Q: The target is the Pseudomonas structural protein MipA: MLRSLCLSLTSCCLFLPSDSVHAEDWRYSLRAGAASVPRYSGSDERVVAPLLDGEIVSPYGFFLDSEKGLGWAFDEDDFGLSVYIGASDTRKDRKTGFKGSDDLNGMGSIKSRPVLGLDGTYHMGPIILGASYEHALEEDDEAHDTGSAWNRLKLSISAPFYEGDYGKVVGGLNSQFGDSNYMRTWYGVSAGQASRSQFRAYDTKGGLVSRGADLTWSLPINDHWSVSTVLAVQYLGKEAADSPIVEQRMQTSVAGQVVYNF

The starting nanobody, numbered sequentially, is: QVQLVESGGGSVQAGGSLRLSCAASGSTSLINTMGWYRQAPGKQRELVAAIARSGRTKYADFVKGRFTISRDNAKNTVYLQMNSLKPEDTAVYYCKARASSFLNWKLVWDYWGQGTQVTVSS

The two are predicted to dock like this:
């Protein structure tokens, strides 16, 4: 759920190509920081979690990225496209480290599963249009009703609001949509879940997950280092907000990172 | 911050050739696309040629195979070989670099060189 809000963990990766491959043609970055996010989508509880992200990009557009996984990217002037295989977010049914909430006791945890992703952007002058689609594969999950394959779509529009001595600020609006399996996975309560938890059963349809807004600030420090901050708000759609697990309809996030580009 | 330094401009007779170079320094790992634009007196700046980090190229229609753009990623340098020059090619030629964080195309930075004069005499 919070993958699109820059919350992720990745192992440090120290692999570089050999001298027989032109290392200057490959791109590498590392990002470290922290985010304040809800403990799950719909929670009124907050957590401060560490962020550690990285990416490696070949000169031919193949990439390994901590958020998207393994994929291929293409960009030409104003148009960018990527396809990837990655992993979905999780939700714990008890407070565990930086995830989950004891409010969800009895719901069962949502495990990470393989996803197939497609992401596209288009620059119309200063306006940036975005679309992102993910298909999560079916998973045999002991936590009943969380194993069905699902689909989600995010559409966005963004524009720069400032560029100058204090960096660059880009603001955006988005709408997110999920099919019925997506909505049941993240916001539904099955009869089994209701019998084991404090929540009443709740079925839902596919549709609008949320509408949101975000601001991203980025400031280059020198040739390698920069800092970045993201503020994000998501207002859950009615089908999601009516779920008994949703304690708060307005979901807010703040993230800050220091970025190193090799 | 990316700095672009152009060289190779000058005067030449119609039908002649020139080779422009543009070397980038600074935050060069973030550069995705480099290219050349030109601006003749009284006209708007227009694309001549662009090249992606992958080597993929794009040319303006008026180039018609007369110009070739190339790129050396290790040196962060882009070249424009201009052959069969015509008097209407007379302009100030500007190098451009577009930089962004990888896969985050919302945050782009455009950098421009100071320009180099190309004059083609008939």
């Amino acid at each position: 759920m919070l993958r699109s809000l820059c919350l992720s963990l990745t192992s440090c990766c120290l692999f570089l190509p050999s001298d027989s491959v032109h290392a200057e043609d490959w791109r590498y970055s590392l990002r470290a920081g922290a985010a304040s996010v809800p403990r799950y989508s719909g929670s009124d509880e907050r957590v401060v979690a560490p962020l550690l992200d990285g990416e490696i990009v070949s000169p031919y557009g193949f990439f390994l990225d901590s958020e998207k996984g393994l994929g291929w990217a293409f960009d030409e002037d104003d148009f960018g496209l990527s396809v990837y295989i990655g992993a979905s977010d999780t939700r714990k049914d008890r407070k565990t480290g930086f995830k989950g909430s004891d409010d969800l006791n009895g719901m069962g945890s949502i495990k990470s599963r393989p996803v197939l992703g497609l992401d596209g952007t288009y620059h119309m002058g200063p306006i940036i249009l975005g679309a992102s689609y993910e298909h999560a594969l079916e998973e045999d999950d002991e936590a009943h009703d969380t194993g069905s394959a699902w689909n989600r779509l995010k559409l966005s529009i963004s524009a720069p609001f400032y560029e100058g001595d204090y960096g660059k600020v880009v603001g955006g609006l988005n709408s997110q949509f999920g099919d019925s399996n997506y909505m049941r996975t993240w916001y539904g309560v099955s009869a089994g879940q209701a019998s084991r938890s404090q929540f009443r059963a709740y079925d839902t349809k596919g549709g609008l997950v949320s509408r949101g807004a975000d601001l991203t600030w980025s400031l280059p420090i020198n040739d390698h280092w920069s800092v970045s901050t993201v503020l994000a708000v998501q207002y859950l759609g009615k089908e999601a907000a009516d779920s008994p697990i949703v304690e708060q309809r307005m979901q807010t996030s703040v993230a800050g990172q220091v970025v190193y580009n090799f | 911050q990316v700095q672009l330094v152009e060289s190779g401009g000058g005067s030449v007779q119609a039908g002649g050739s020139l080779r422009l170079s543009c070397a980038a320094s600074g935050s060069t790992s973030l550069i995705n696309t480099m290219g050349w634009y030109r601006q003749a007196p009284g006209k708007q700046r227009e694309l001549v040629a662009a090249i992606a980090r992958s080597g993929r190229t794009k040319y303006a229609d008026f180039v018609k195979g007369r110009f070739t753009i190339s790129r050396d990623n290790a040196k962060n340098t882009v070249y424009l070989q201009m052959n069969s020059l015509k008097p209407e090619d007379t302009a100030v030629y500007y190098c451009k670099a577009r930089a962004s964080s990888f896969l985050n195309w919302k945050l782009v930075w455009d950098y421009w060189g100071q320009g180099t004069q190309v004059t083609v005499s008939s």

A: The structures and binding effects here are all predictions, with no binder made or tested.

Q: What does Phe102Leu do in the nanobody's CDR3?

A: Phe102 rests against target Arg27, Glu55, Val57 and Phe63. Computed binding goes down with leucine, which keeps only Val57 and is probably too small to span the patch.

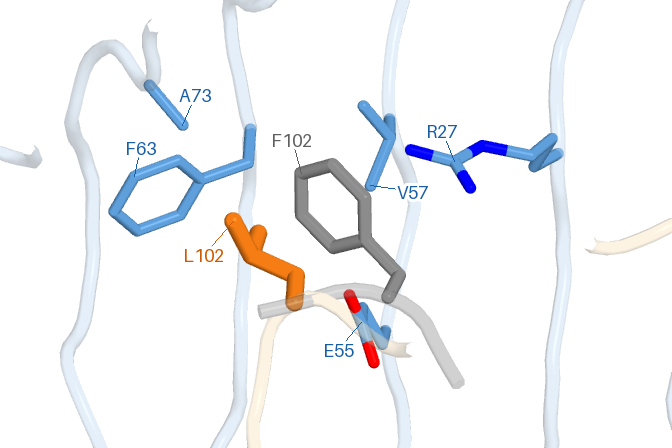
Phe102Leu near target Arg27, Glu55, Val57 and Phe63, with the old side chain gray, the new one orange and target residues blue. Only one of the repeated predictions is pictured each time, with dashes for its possible hydrogen bonds; the text goes by what most predictions agree on, which may be fewer bonds.

Q: What about Asn32His/Lys58Asn/Phe102Tyr/Leu103Phe?

A: Asn32 hydrogen-bonds to target Arg27, Lys58 pairs with target Asp77, and Phe102 and Leu103 both touch target Phe63. Computed binding drops. The nanobody repositions, the salt bridge disappears, and both new CDR3 rings move toward target Val170. No single substitution can be blamed.

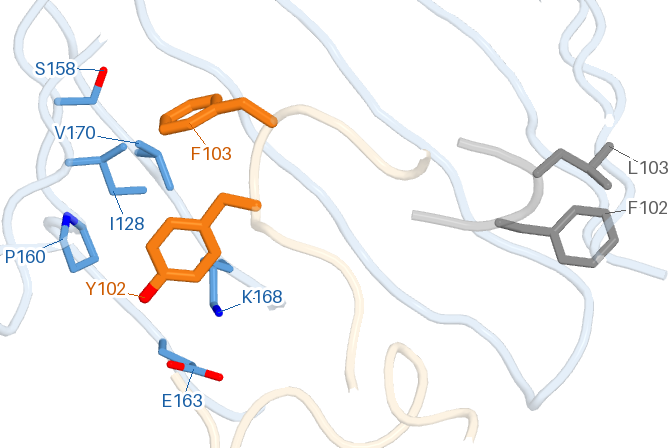
Phe102Tyr/Leu103Phe near target Ile128, Lys168 and Val170, with the old binder overlaid on the new pose.

Q: And Leu30Phe in CDR1?

A: Leu30 lies against target Asn261. This candidate also lowers computed binding. The ring adds target Arg27, but the nanobody's Arg53 loses that residue and its Leu107 loses target Val170, so the bulk may disturb other contacts.

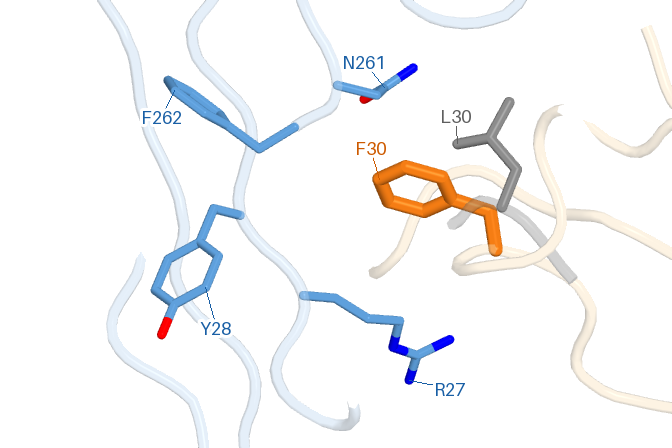
Leu30Phe near target Arg27 and Asn261.

Q: How does Trp105Tyr fare in CDR3?

A: Trp105 touches target Asp75, Gly80, Leu81 and Thr121, and its backbone bonds to target His123. Computed binding holds about level, so the parent stays. Tyrosine keeps Gly80, Thr121 and the backbone bond, which seems sufficient.

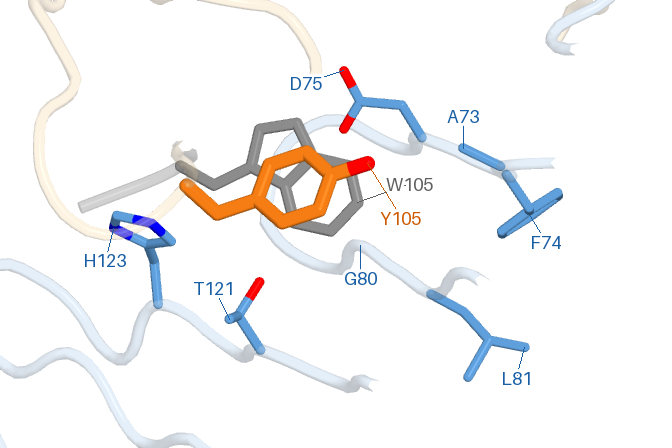
Trp105Tyr near target Gly80, Thr121 and His123.

Q: What happens with Asn32Tyr?

A: Asn32, in CDR1, has that hydrogen bond to target Arg27. Computed binding goes up, making this the parent. Tyrosine lies against target Asp75, while the backbone of the nanobody's Ser100 now bonds to Arg27. The ring likely adds contact surface without leaving Arg27 unpartnered.

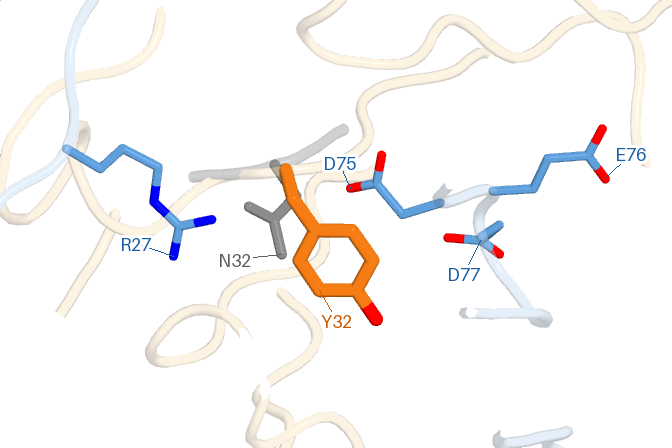
Asn32Tyr near target Arg27 and Asp75.

Q: What does Lys106Pro do in CDR3?

A: In this parent, Lys106 only grazes target Thr121, Ile128, Ser158 and Val170. Computed binding falls sharply, and no reliable binding position emerges. Such light contacts do not explain that; proline may restrict the backbone in a way this loop cannot accommodate.

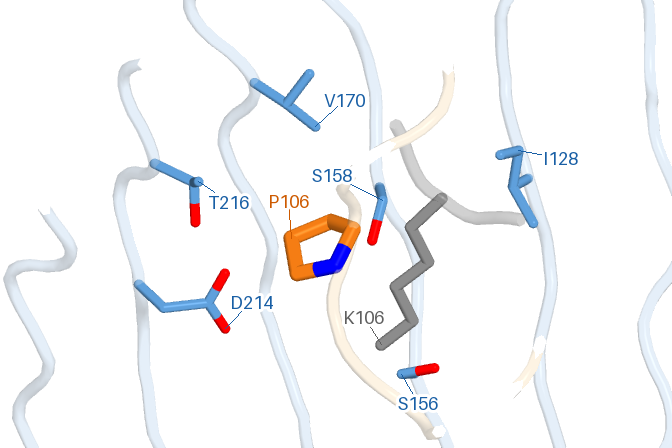
Lys106Pro near target Ile128, Ser158 and Val170.

Q: And Thr33Lys/Arg56Trp/Arg98Lys/Trp105Tyr?

A: On the target, Thr33 touches Asp77, Arg56 meets Phe74 and Asp75, Arg98 bonds to Asp77 and Asp78, and Trp105 covers a patch including Gly80. Computed binding goes far down. Lys33 pairs with target Asp75 and Trp56 touches target Glu76, but Lys98 finds no stable partner and Tyr105 keeps only its backbone bond. Losing arginine's several hydrogen-bond donors at 98 may matter, though this is not isolated.

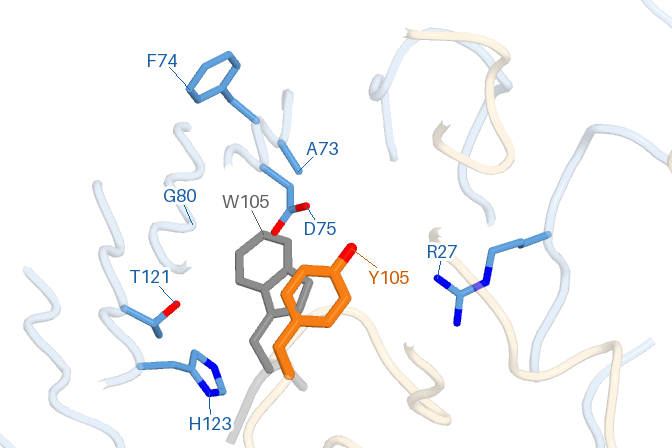
Trp105Tyr, one of this candidate's substitutions, near target Asp75 and His123.

Q: What about Trp105Tyr alone on this parent?

A: Trp105 here touches target Ala73, Asp75, Gly80, Leu81 and Thr121. There is little change in computed binding, and tryptophan stays. Tyrosine hydrogen-bonds to Asp75, perhaps offsetting its smaller surface. By itself, then, it does not account for the previous drop.

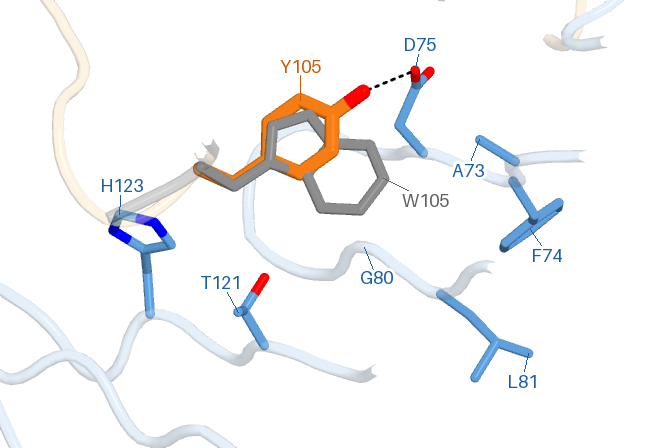
Trp105Tyr near target Ala73, Asp75 and His123.

Q: And Phe102Leu, with Tyr32 present?

A: Phe102 spans target Arg27, Glu55, Val57, Phe63 and Ala73. Computed binding goes down steeply. Leucine touches target Arg27, Tyr28 and Glu55 but leaves the hydrophobic residues, and the nanobody's Ser100 loses its bond. A broad ring again seems the better fit.

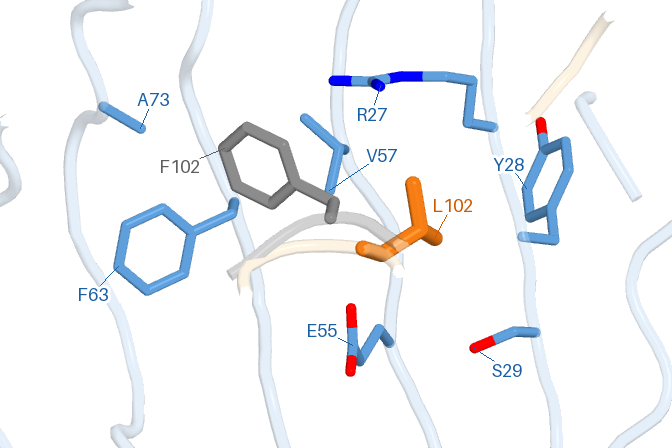
Phe102Leu near target Arg27, Tyr28, Val57 and Phe63.

Q: What comes of Leu107Val in CDR3?

A: Leu107 touches target Lys168 and Ser218. Computed binding rises, and valine is carried forward. It meets target Lys168, Val170 and Thr216, so a compact, branched side chain may sit better on these strands. The nanobody's Tyr32 also gains target Glu76 and Asp77, although Ser100 loses its bond.

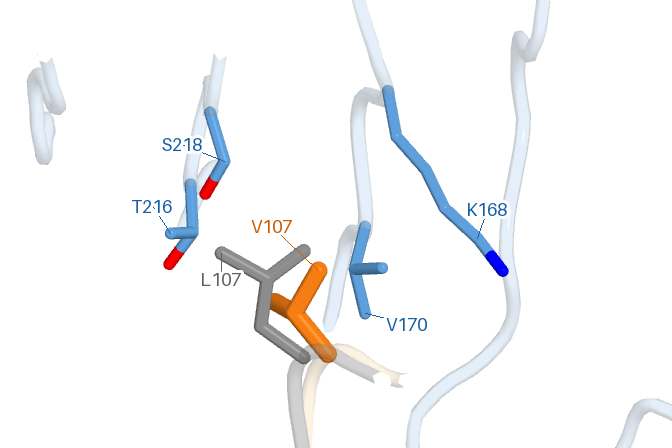
Leu107Val near target Lys168, Val170 and Thr216.

Q: How does Ser27His do in CDR1?

A: Ser27 hydrogen-bonds to the backbone of target Asp223. Down goes computed binding, although histidine adds target Asn222 and His224. The nanobody's Thr33 and Leu103 lose hydrogen bonds to target Asp77 and Lys68, which may outweigh the local gain.

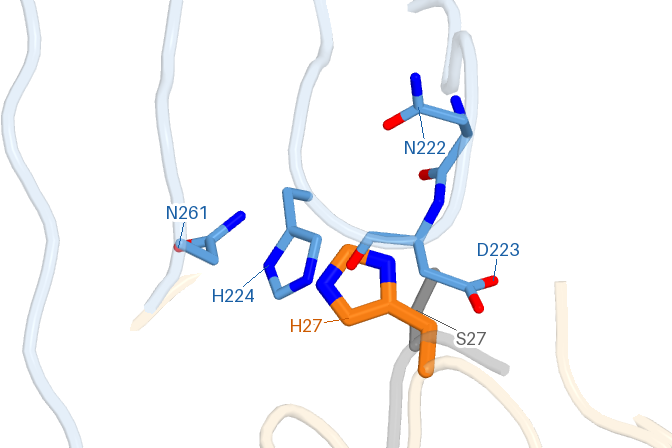
Ser27His near target Asn222, Asp223 and His224.

Q: And Lys106Ser?

A: Lys106 now touches target Val170 and forms a salt bridge with target Asp214. Computed binding drops a long way. Serine hardly reaches the target, the nanobody shifts, and its Thr33 and Val107 lose contacts. Lysine's reach and charge probably help hold this arrangement.

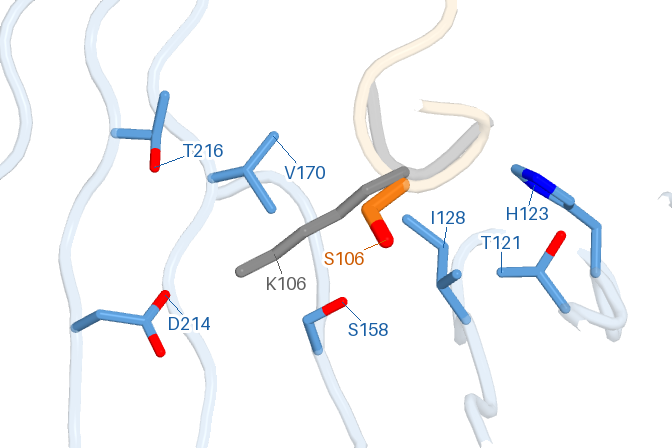
Lys106Ser near target Val170 and Asp214.

Q: What does Arg56Phe do in CDR2?

A: Arg56 lies against target Phe74 and bonds to the backbone of target Asp75. Computed binding barely moves, leaving the parent in place. Phenylalanine touches Phe74 and target Glu76, apparently trading a hydrogen bond for comparable packing.

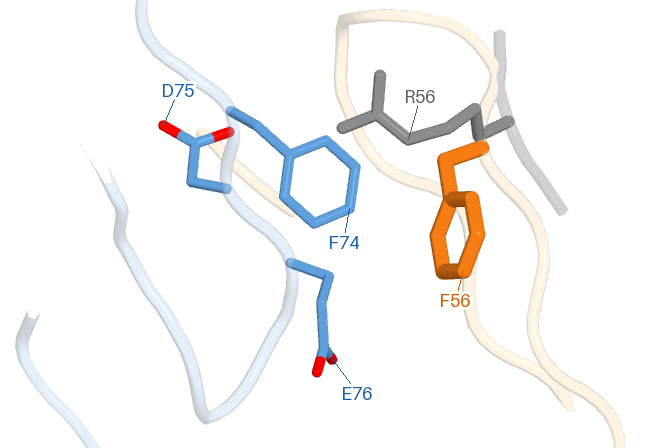
Arg56Phe near target Phe74, Asp75 and Glu76.

Q: What about Thr33Val/Arg56Phe/Ser101Leu/Lys106Pro?

A: Thr33 bonds to target Asp77, Arg56 and Lys106 have the contacts just described, and Ser101 has no lasting partner. Computed binding goes up, and all four enter the parent.

The nanobody settles differently. Leu101 lies against target Ser226 and Val259, with backbone bonds to target Arg27 and Asn261. Pro106 meets target Thr216, Phe56 touches target Phe74 and Glu76, and Val33 makes little contact. The nanobody's Tyr37, Leu47 and Ala50 close around target Asp77. Leu101 is a plausible contributor, but none can be credited alone. Proline's earlier failure suggests that its effect depends on the surrounding sequence.

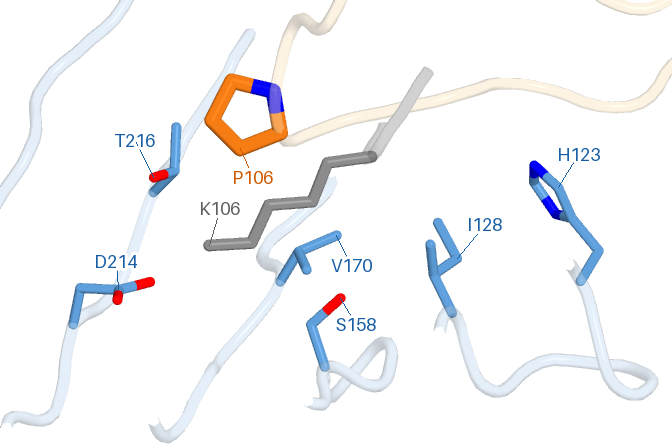
Lys106Pro, one of this candidate's substitutions, near target Val170, Asp214 and Thr216.

Q: And Ser27Asn?

A: Ser27 hydrogen-bonds to target Asp223. Computed binding is essentially unchanged, so serine remains. Asparagine touches Asp223 and bonds to the backbone of target Asn222, seemingly an even exchange.

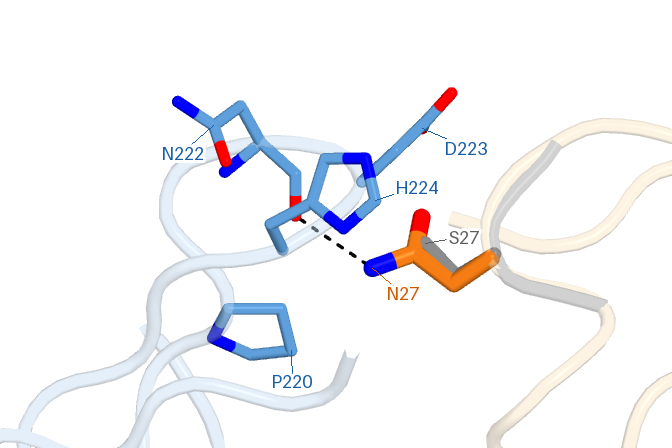
Ser27Asn near target Asn222 and Asp223.

Q: How does Ser27Ala/Ser100Ala/Leu103Phe/Pro106Gly fare?

A: On the target, Ser27 bonds to Asp223, Ser100's backbone bonds to Arg27, Leu103 covers Glu55, Val57, Phe63 and Ala73, and Pro106 touches Thr216. This set sends computed binding down. Both alanines make backbone bonds and Phe103 keeps most contacts, but Gly106 leaves Thr216, and the nanobody's Asn104 loses target Lys68 and Asp119. Glycine may loosen the loop, though its share is uncertain.

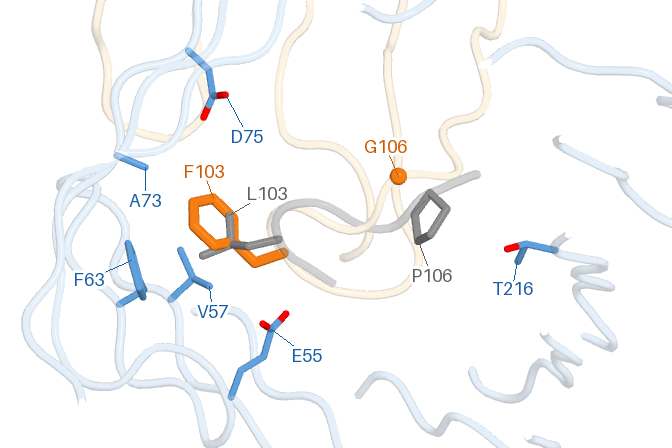
Leu103Phe/Pro106Gly near target Val57, Phe63 and Thr216.

Q: Which design ranks highest overall?

A: The one carrying Asn32Tyr/Thr33Val/Arg56Phe/Ser101Leu/Lys106Pro/Leu107Val, with computed binding far above the start and a confidently predicted interface: QVQLVESGGGSVQAGGSLRLSCAASGSTSLIYVMGWYRQAPGKQRELVAAIARSGFTKYADFVKGRFTISRDNAKNTVYLQMNSLKPEDTAVYYCKARASLFLNWPVVWDYWGQGTQVTVSS

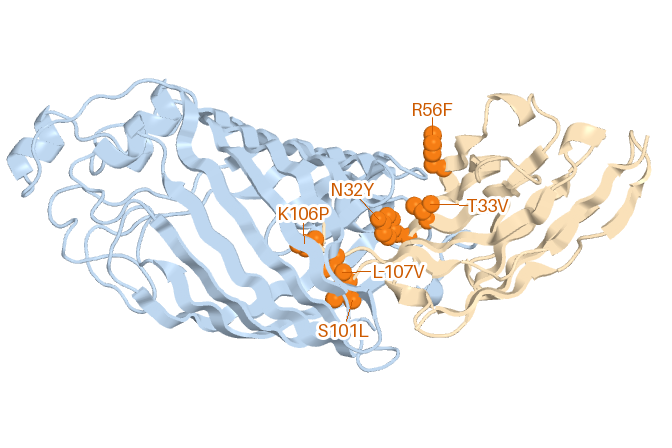
The whole final complex, with the target pale blue, the binder pale orange and side chains differing from the start as orange spheres.

Q: What does this target want from a binder?

A: The predictions favor a largely hydrophobic CDR3 lying across the target's strands. That means leucine at 101 near target Val259, phenylalanine at 102, leucine at 103 against target Val57 and Phe63, and compact valine at 107 by target Val170. Position 105 accepts tryptophan or tyrosine, though tyrosine is only examined before the nanobody resettles.

The target's acidic stretch from Asp75 to Asp78 is met by the nanobody's Tyr32 and by positive charges from Lys58, Lys96 and Arg98. Position 56 takes arginine or phenylalanine, and 27 suits a small polar residue.

The predictions argue against leucine at 102, phenylalanine at 30, histidine at 27, and serine or proline as a lone replacement for Lys106. Proline there is favored only alongside its companion substitutions.